User: The target is 7,8-dihydroneopterin aldolase from Alteromonadaceae.

Target sequence: MTSPIAHSDRVLIRNLQLDVLIGVYDFERLAPQRVIFEVDLHTDCRPAGLSDNVVDAVNYAQVTDVITKISVASEYQLLEALAEDVATQVLAQFSTVSCIDITIHKPDIMPNDVKVAIAISRTRAAQY

Starting minibinder: QDFGGVSKAMYLAMMKNFIKAFERRLEEAETWTAIDRKLRGLDYTPEEMAELKRRLAGLKKEYEELAQ

Modelled complex:
Amino acid sequence: MTSPIAHSDRVLIRNLQLDVLIGVYDFERLAPQRVIFEVDLHTDCRPAGLSDNVVDAVNYAQVTDVITKISVASEYQLLEALAEDVATQVLAQFSTVSCIDITIHKPDIMPNDVKVAIAISRTRAAQY
Amino acid sequence: QDFGGVSKAMYLAMMKNFIKAFERRLEEAETWTAIDRKLRGLDYTPEEMAELKRRLAGLKKEYEELAQ
Repeated sequence: MTSPIAHSDRVLIRNLQLDVLIGVYDFERLAPQRVIFEVDLHTDCRPAGLSDNVVDAVNYAQVTDVITKISVASEYQLLEALAEDVATQVLAQFSTVSCIDITIHKPDIMPNDVKVAIAISRTRAAQY
Repeated sequence: QDFGGVSKAMYLAMMKNFIKAFERRLEEAETWTAIDRKLRGLDYTPEEMAELKRRLAGLKKEYEELAQ
């Protein structure tokens, strides 16, 4: 009995730091601020592990480039909107990614070293 | 509340942190290659950089006036 449901393989992107125009306050609209992405790309890593060929893997450099281009060009007010746009485009462009988890940190804004972030998870729509 | 639904103290604290963080990022970016600046979203022309610095100076002045 072999079940792909038992797989929890992921390609991980951590500490992706970008300067992005984000936030609702008037002062936040004047210049970008640092955000940090953490992304989990759910995919079966066995084909790449068996072939040792990057064509069978989710290319994390390509995913990172997509996230960077979306983010640095964007003018969203909400982290949720930025995350939604990234999730939509990554799932559309990387067909072997079945689910994407995105966390975006806004580490520099809050006083007293309070850290805030949002986290979303988006699964490719069921085919049936 | 006049400050986006938060106290004036909270608003000013966030504003101060925003100003400090961006100044730090501009200083750091001066040590990066042009490629690195592009990949982080800090690839500004000299004219754009001058405008950003004017905006931040104006924002600092606004902060000081509000904090009085």

Reply: All structures and changes in binding here are predictions, not measurements.

User: What does F18V+G41A do to the binder?

Reply: It is predicted to diminish binding greatly, so the starting design remains the running best. In binder helix 1, Phe18 nestles against the target's Phe27, Glu28, Ala31, Gln33 and Ile109; the smaller valine loses Glu28 and Ala31. Loop residue Ala41 hardly reaches the target, and neighbouring Arg40 loses its backbone hydrogen bond to target Asp19. Either substitution could be responsible.

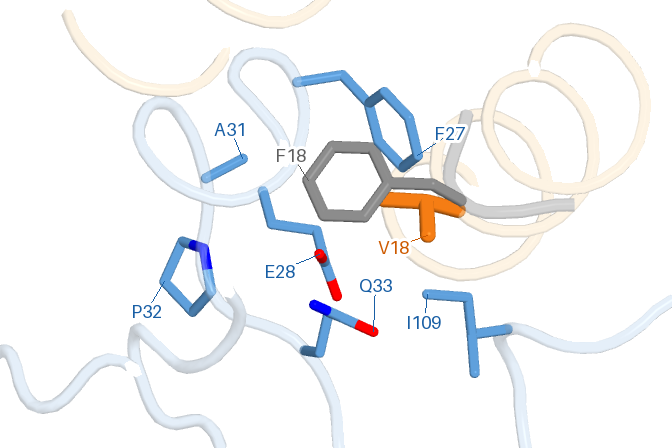
F18V, old side chain gray and new orange, with target residues including Phe27, Ala31 and Ile109 in blue. Each close-up shows one of several predicted models, with close polar atoms joined by dashes; the text counts only contacts that most of the models share.

User: What about F22I+L42K?

Reply: Predicted binding is about the same, and neither is kept. The binder's Ile22 and Lys42 largely give up their predecessors' packing on target Ala31 and Asp19, respectively. Binder Arg25 and Arg40 now rest against Asp19, perhaps compensating.

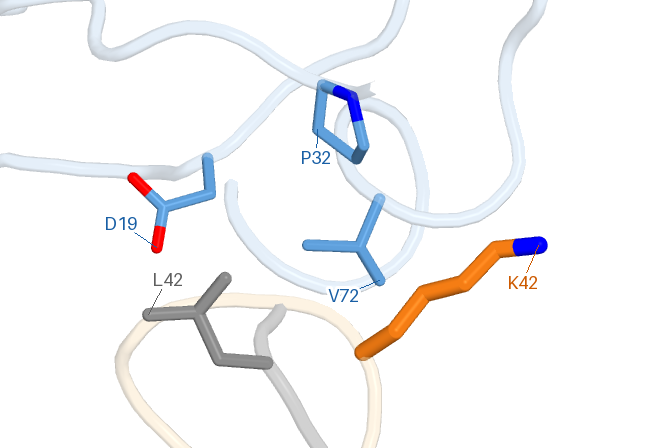
L42K with target Asp19, Pro32 and Val72.

User: And A13G+E27H?

Reply: This pair outperforms the start in silico and becomes the running best. Both sit in binder helix 1. Glycine removes the methyl group that lay against target Pro111, which binder Met14 now contacts, possibly because the helix can settle closer. Binder position 27 has no stable contact before or after, but the trial cannot separate the two effects.

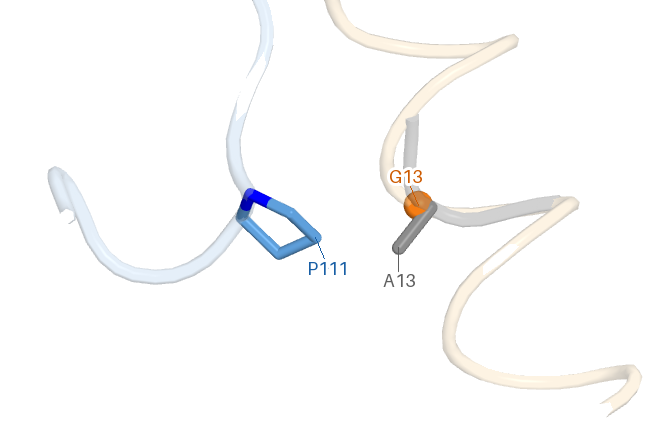
A13G beside target Pro111.

User: How does F22L+G41L fare?

Reply: The modelled interaction gets weaker, so the pair is dropped. Binder Leu22 preserves the contact with target Ala31, and Leu41 gains one with target Thr68. However, binder Arg40 loses its backbone bond to target Asp19 and some packing. The loop may need glycine's flexibility to position it.

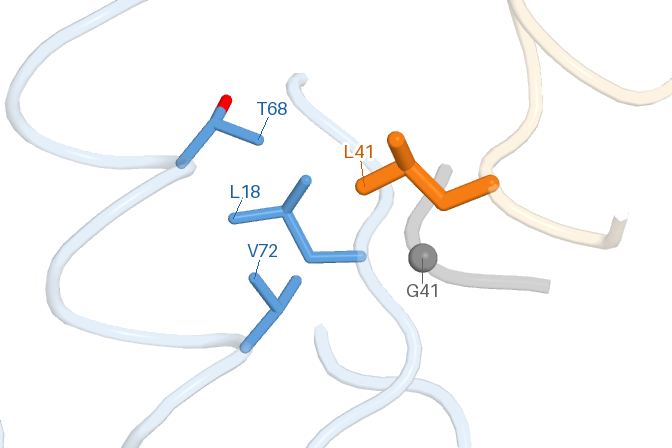
G41L with target Leu18, Thr68 and Val72.

User: What happens with F18M+R24Y?

Reply: It is expected to hurt badly and is discarded. Binder Met18 keeps most of the phenylalanine's contacts but misses target Glu28. Further along helix 1, uncharged Tyr24 cannot replace Arg24's salt bridge to target Asp108. Losing the rigid ring, the charge or both may matter.

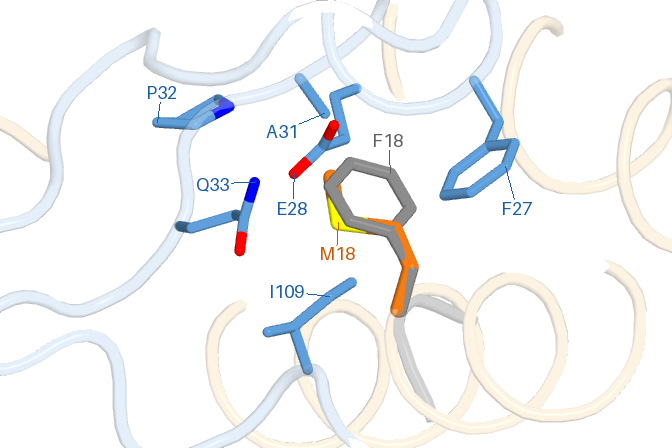
F18M among target residues including Phe27, Glu28 and Ile109.

User: What does R54K do?

Reply: It leaves predicted binding essentially unchanged and is not adopted. Neither positively charged side chain makes a lasting target contact from this spot in binder helix 3.

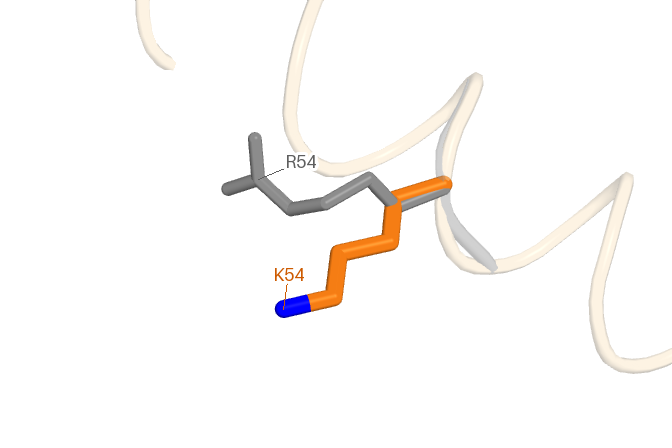
R54K, with no target residue near enough to draw.

User: And F3W+R40N?

Reply: That underperforms the running best in silico and is set aside. In binder helix 2, Arg40 lies against the target's Gln17, Leu18, Asp19 and Arg34 and forms a salt bridge with Asp19. Short, neutral asparagine retains only the backbone bond to Asp19, a plausible cost. Binder position 3 just grazes target Tyr25 with either ring.

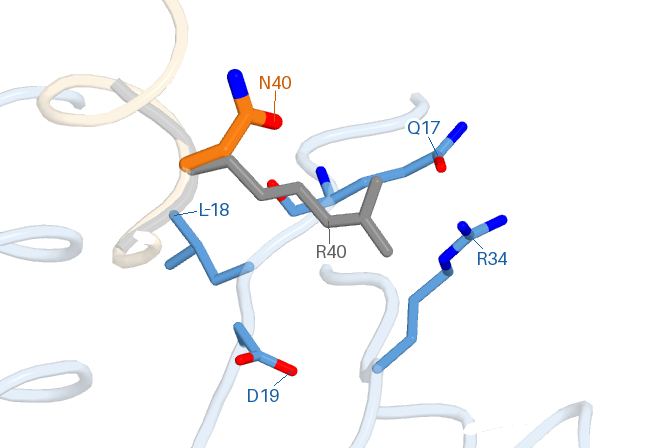
R40N with target Gln17, Leu18, Asp19 and Arg34.

User: How about M10K+L39A?

Reply: The modelled interaction gets much weaker, and neither is kept. In binder helix 1, Met10 covers target Pro111, whereas lysine only brushes it; a charge may suit this nonpolar patch poorly. Binder position 39 has little contact either way, while binder Met14 loses its packing on target Met110.

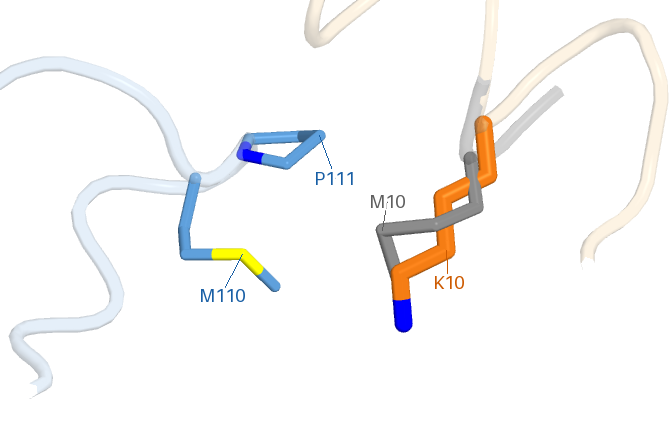
M10K beside target Met110 and Pro111.

User: What comes of T45S?

Reply: No real change is predicted, so the binder keeps Thr45. This loop position has no consistent target contact with or without threonine's methyl group.

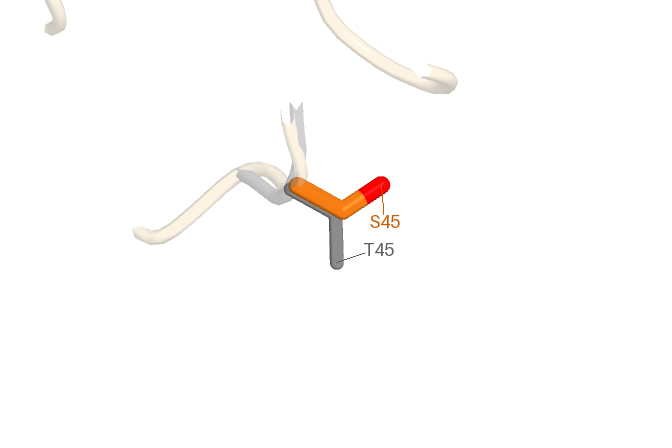
T45S, with no target residue within drawing range.

User: And Y11V+F22I?

Reply: It is predicted to diminish binding sharply and is dropped. Tyr11 in binder helix 1 spans the target's aromatic Tyr25 and Phe27, but valine reaches only Tyr25. Binder position 22 trades target Ala31 for Gln33. Since F22I is tolerated alongside L42K, suspicion falls on losing the tyrosine, though no trial isolates it.

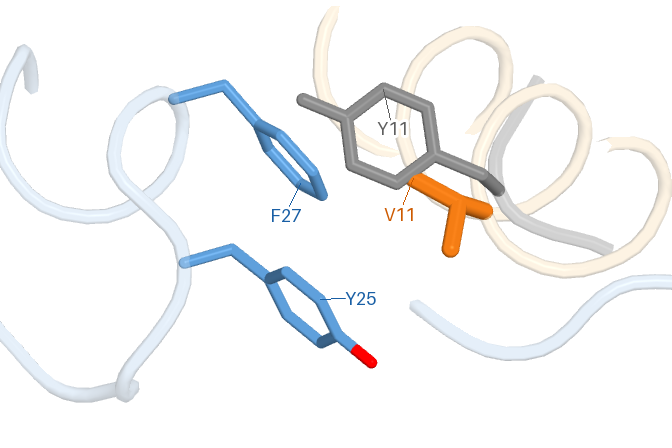
Y11V with target Tyr25 and Phe27.

User: What about V6A+Y44L?

Reply: This is expected to hurt, so the running best stands. Both lie in binder loops: position 6 skims target Tyr25 before and after, and position 44 loses a marginal contact with target Pro32. Binder Arg25 and Arg40 also stop packing on target Asp19, but the small local changes do not explain why.

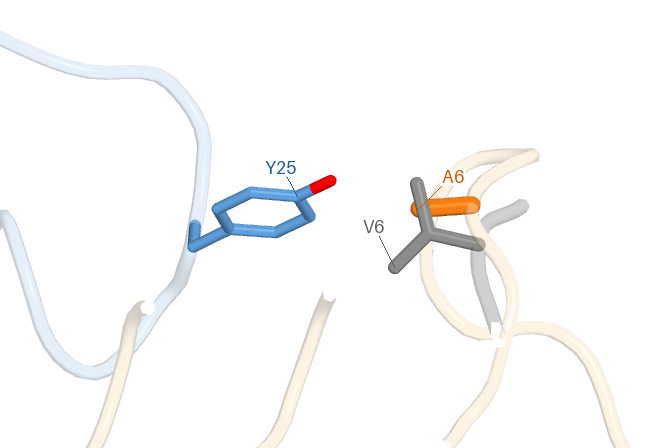
V6A beside target Tyr25.

User: How does F18Y+G41E do?

Reply: It heavily underperforms in silico and is not kept. Binder Tyr18 adds hydrogen bonds to the backbone of target Phe27 and Ala31, and binder Glu41 meets target Val72. Yet binder Arg40 loses its backbone bond to target Asp19, as it does with alanine or leucine at 41. That loss, or the cost of burying a hydroxyl, may outweigh the gains.

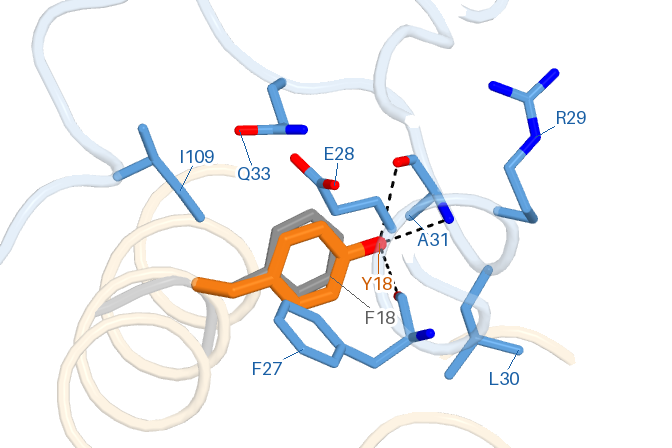
F18Y among target residues including Phe27, Ala31 and Gln33.

User: And M14Y+A21Y?

Reply: The modelled interaction gets far weaker, so both are discarded. Binder Tyr14 keeps methionine's contacts with target Tyr25, Ile109, Met110 and Pro111. Binder Tyr21 hydrogen-bonds to target Asp19 and presses on Gln33, Arg34 and Asp108. The two bulky rings may displace their helix 1 neighbours: Met10 loses target Pro111, Phe18 loses target Ile109, and Arg24's salt bridge breaks.

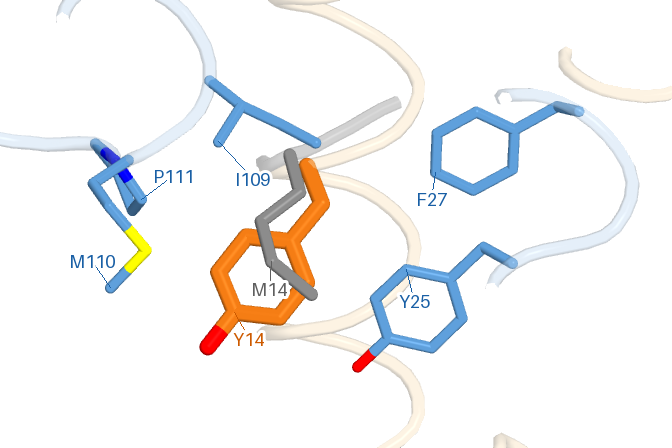
M14Y with target Tyr25, Phe27, Ile109, Met110 and Pro111.

User: What does R25S do?

Reply: It is predicted to boost binding and joins the running best. Arg25 in binder helix 1 has a salt bridge to target Asp19 and a hydrogen bond to the backbone of target Pro32; serine simply hydrogen-bonds to Asp19. Contacts alone do not explain the gain. A short, neutral side chain may be cheaper to immobilize, or ease the crowding of positive charge near target Arg34.

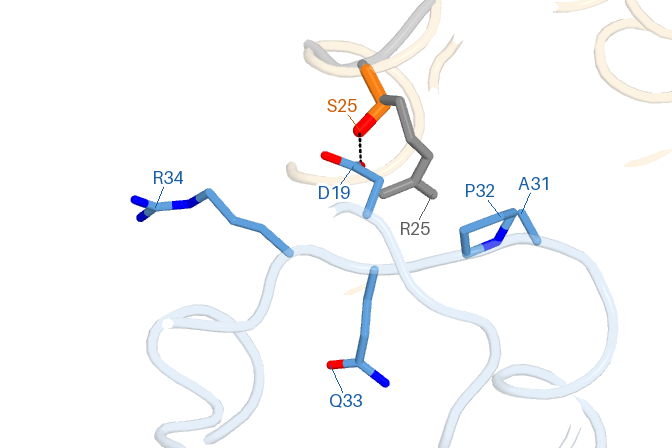
R25S with target residues including Asp19, Pro32 and Arg34.

User: How about M15I+A21N?

Reply: It roughly ties the running best in silico and is not adopted. Binder Ile15 preserves nonpolar packing on target Phe27, while binder Asn21 hydrogen-bonds to the backbone of target Pro32 and Arg34. Binder Arg24 switches its salt bridge from target Asp108 to Asp19, so gains and losses may cancel.

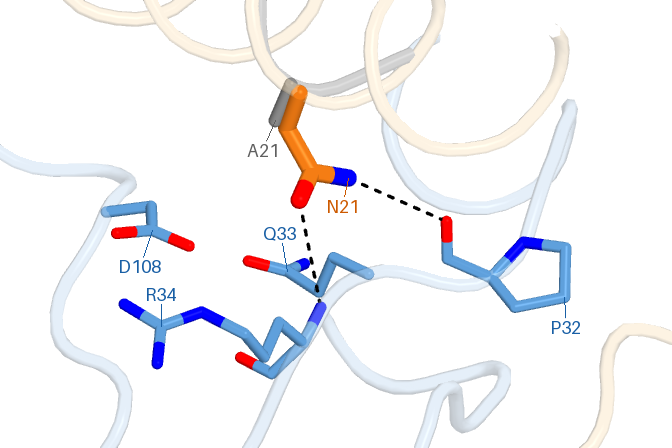
A21N with target Pro32, Gln33, Arg34 and Asp108.

User: And R24K?

Reply: Predicted binding holds level, and binder Arg24 stays. Lysine loses the salt bridge to target Asp108 but also escapes the like charge of target Arg34. These effects may offset each other, and the bridge appears dispensable.

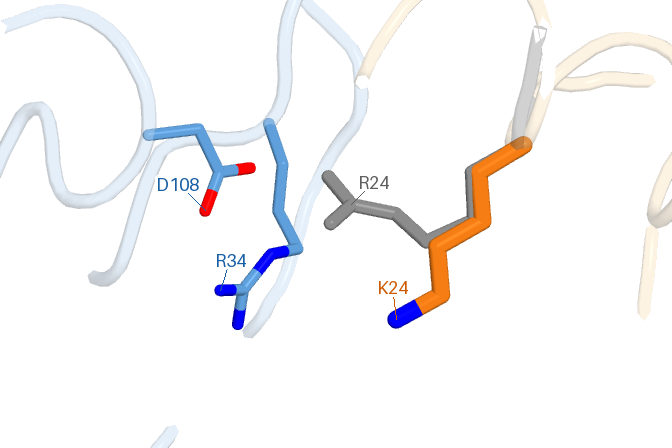
R24K with target Arg34 and Asp108.

User: What happens with G13E+L39M?

Reply: The pair is expected to hurt and is dropped. Binder Met39, like leucine, stays at the fringe of target Gln17, Leu18 and Thr68. Binder Glu13 leans on target Pro111, while binder Met14 and Phe18 lose target Met110 and Gln33, respectively. A side chain at 13 may hold the helix away, though that effect is not isolated.

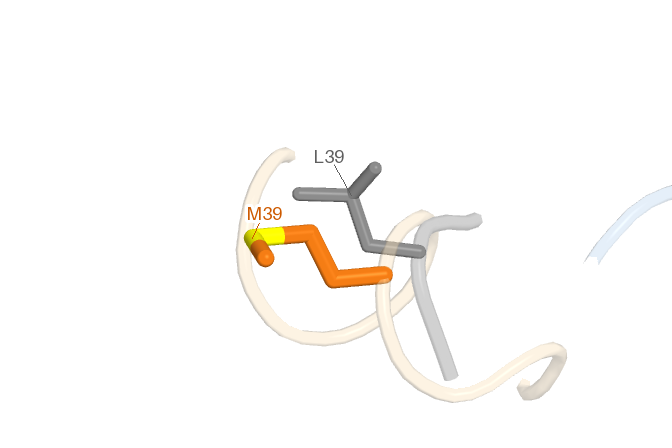
L39M, with no target residue close enough to show.

User: Which design is best overall?

Reply: The one carrying A13G+E27H+R25S, which far outperforms the start in silico and has a confidently predicted interface.

Final sequence: QDFGGVSKAMYLGMMKNFIKAFERSLHEAETWTAIDRKLRGLDYTPEEMAELKRRLAGLKKEYEELAQ

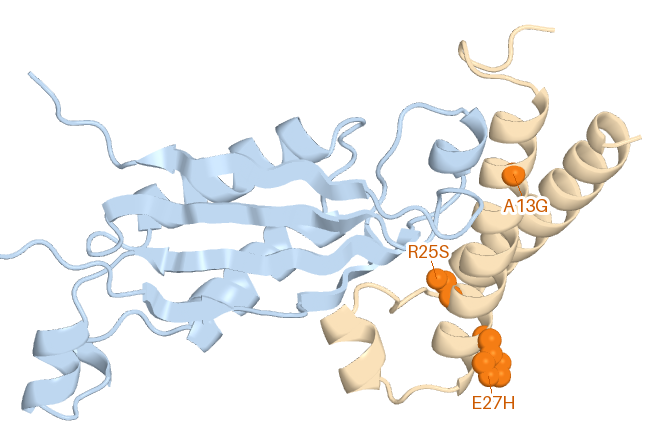
The final complex, target pale blue and binder pale orange, with side chains that differ from the start as orange spheres.

User: What does this target want from a binder?

Reply: The predictions favor a nonpolar face on binder helix 1: Met10, Tyr11, Met14 and Phe18 over the target's Tyr25, Phe27 and Ile109 to Pro111, with methionine or isoleucine at binder position 15. Binder Asn17 hydrogen-bonds to the target backbone there, and helix 3 adds Leu52, Arg55 and Leu59 around target Leu30 and Ala31, though no trial probes those four.

Near target Asp19, they favor a small, polar serine at binder position 25 and a long, positive Arg40 followed by flexible Gly41. Glycine also appears to suit binder position 13, with His27 alongside it.

Mostly from paired substitutions, they argue against replacing binder Phe18 or Gly41, shrinking Tyr11 or Arg40, placing charge at 10 or 13, and crowding 14 and 21 with rings. Extra contacts seem to offer little when existing ones are displaced.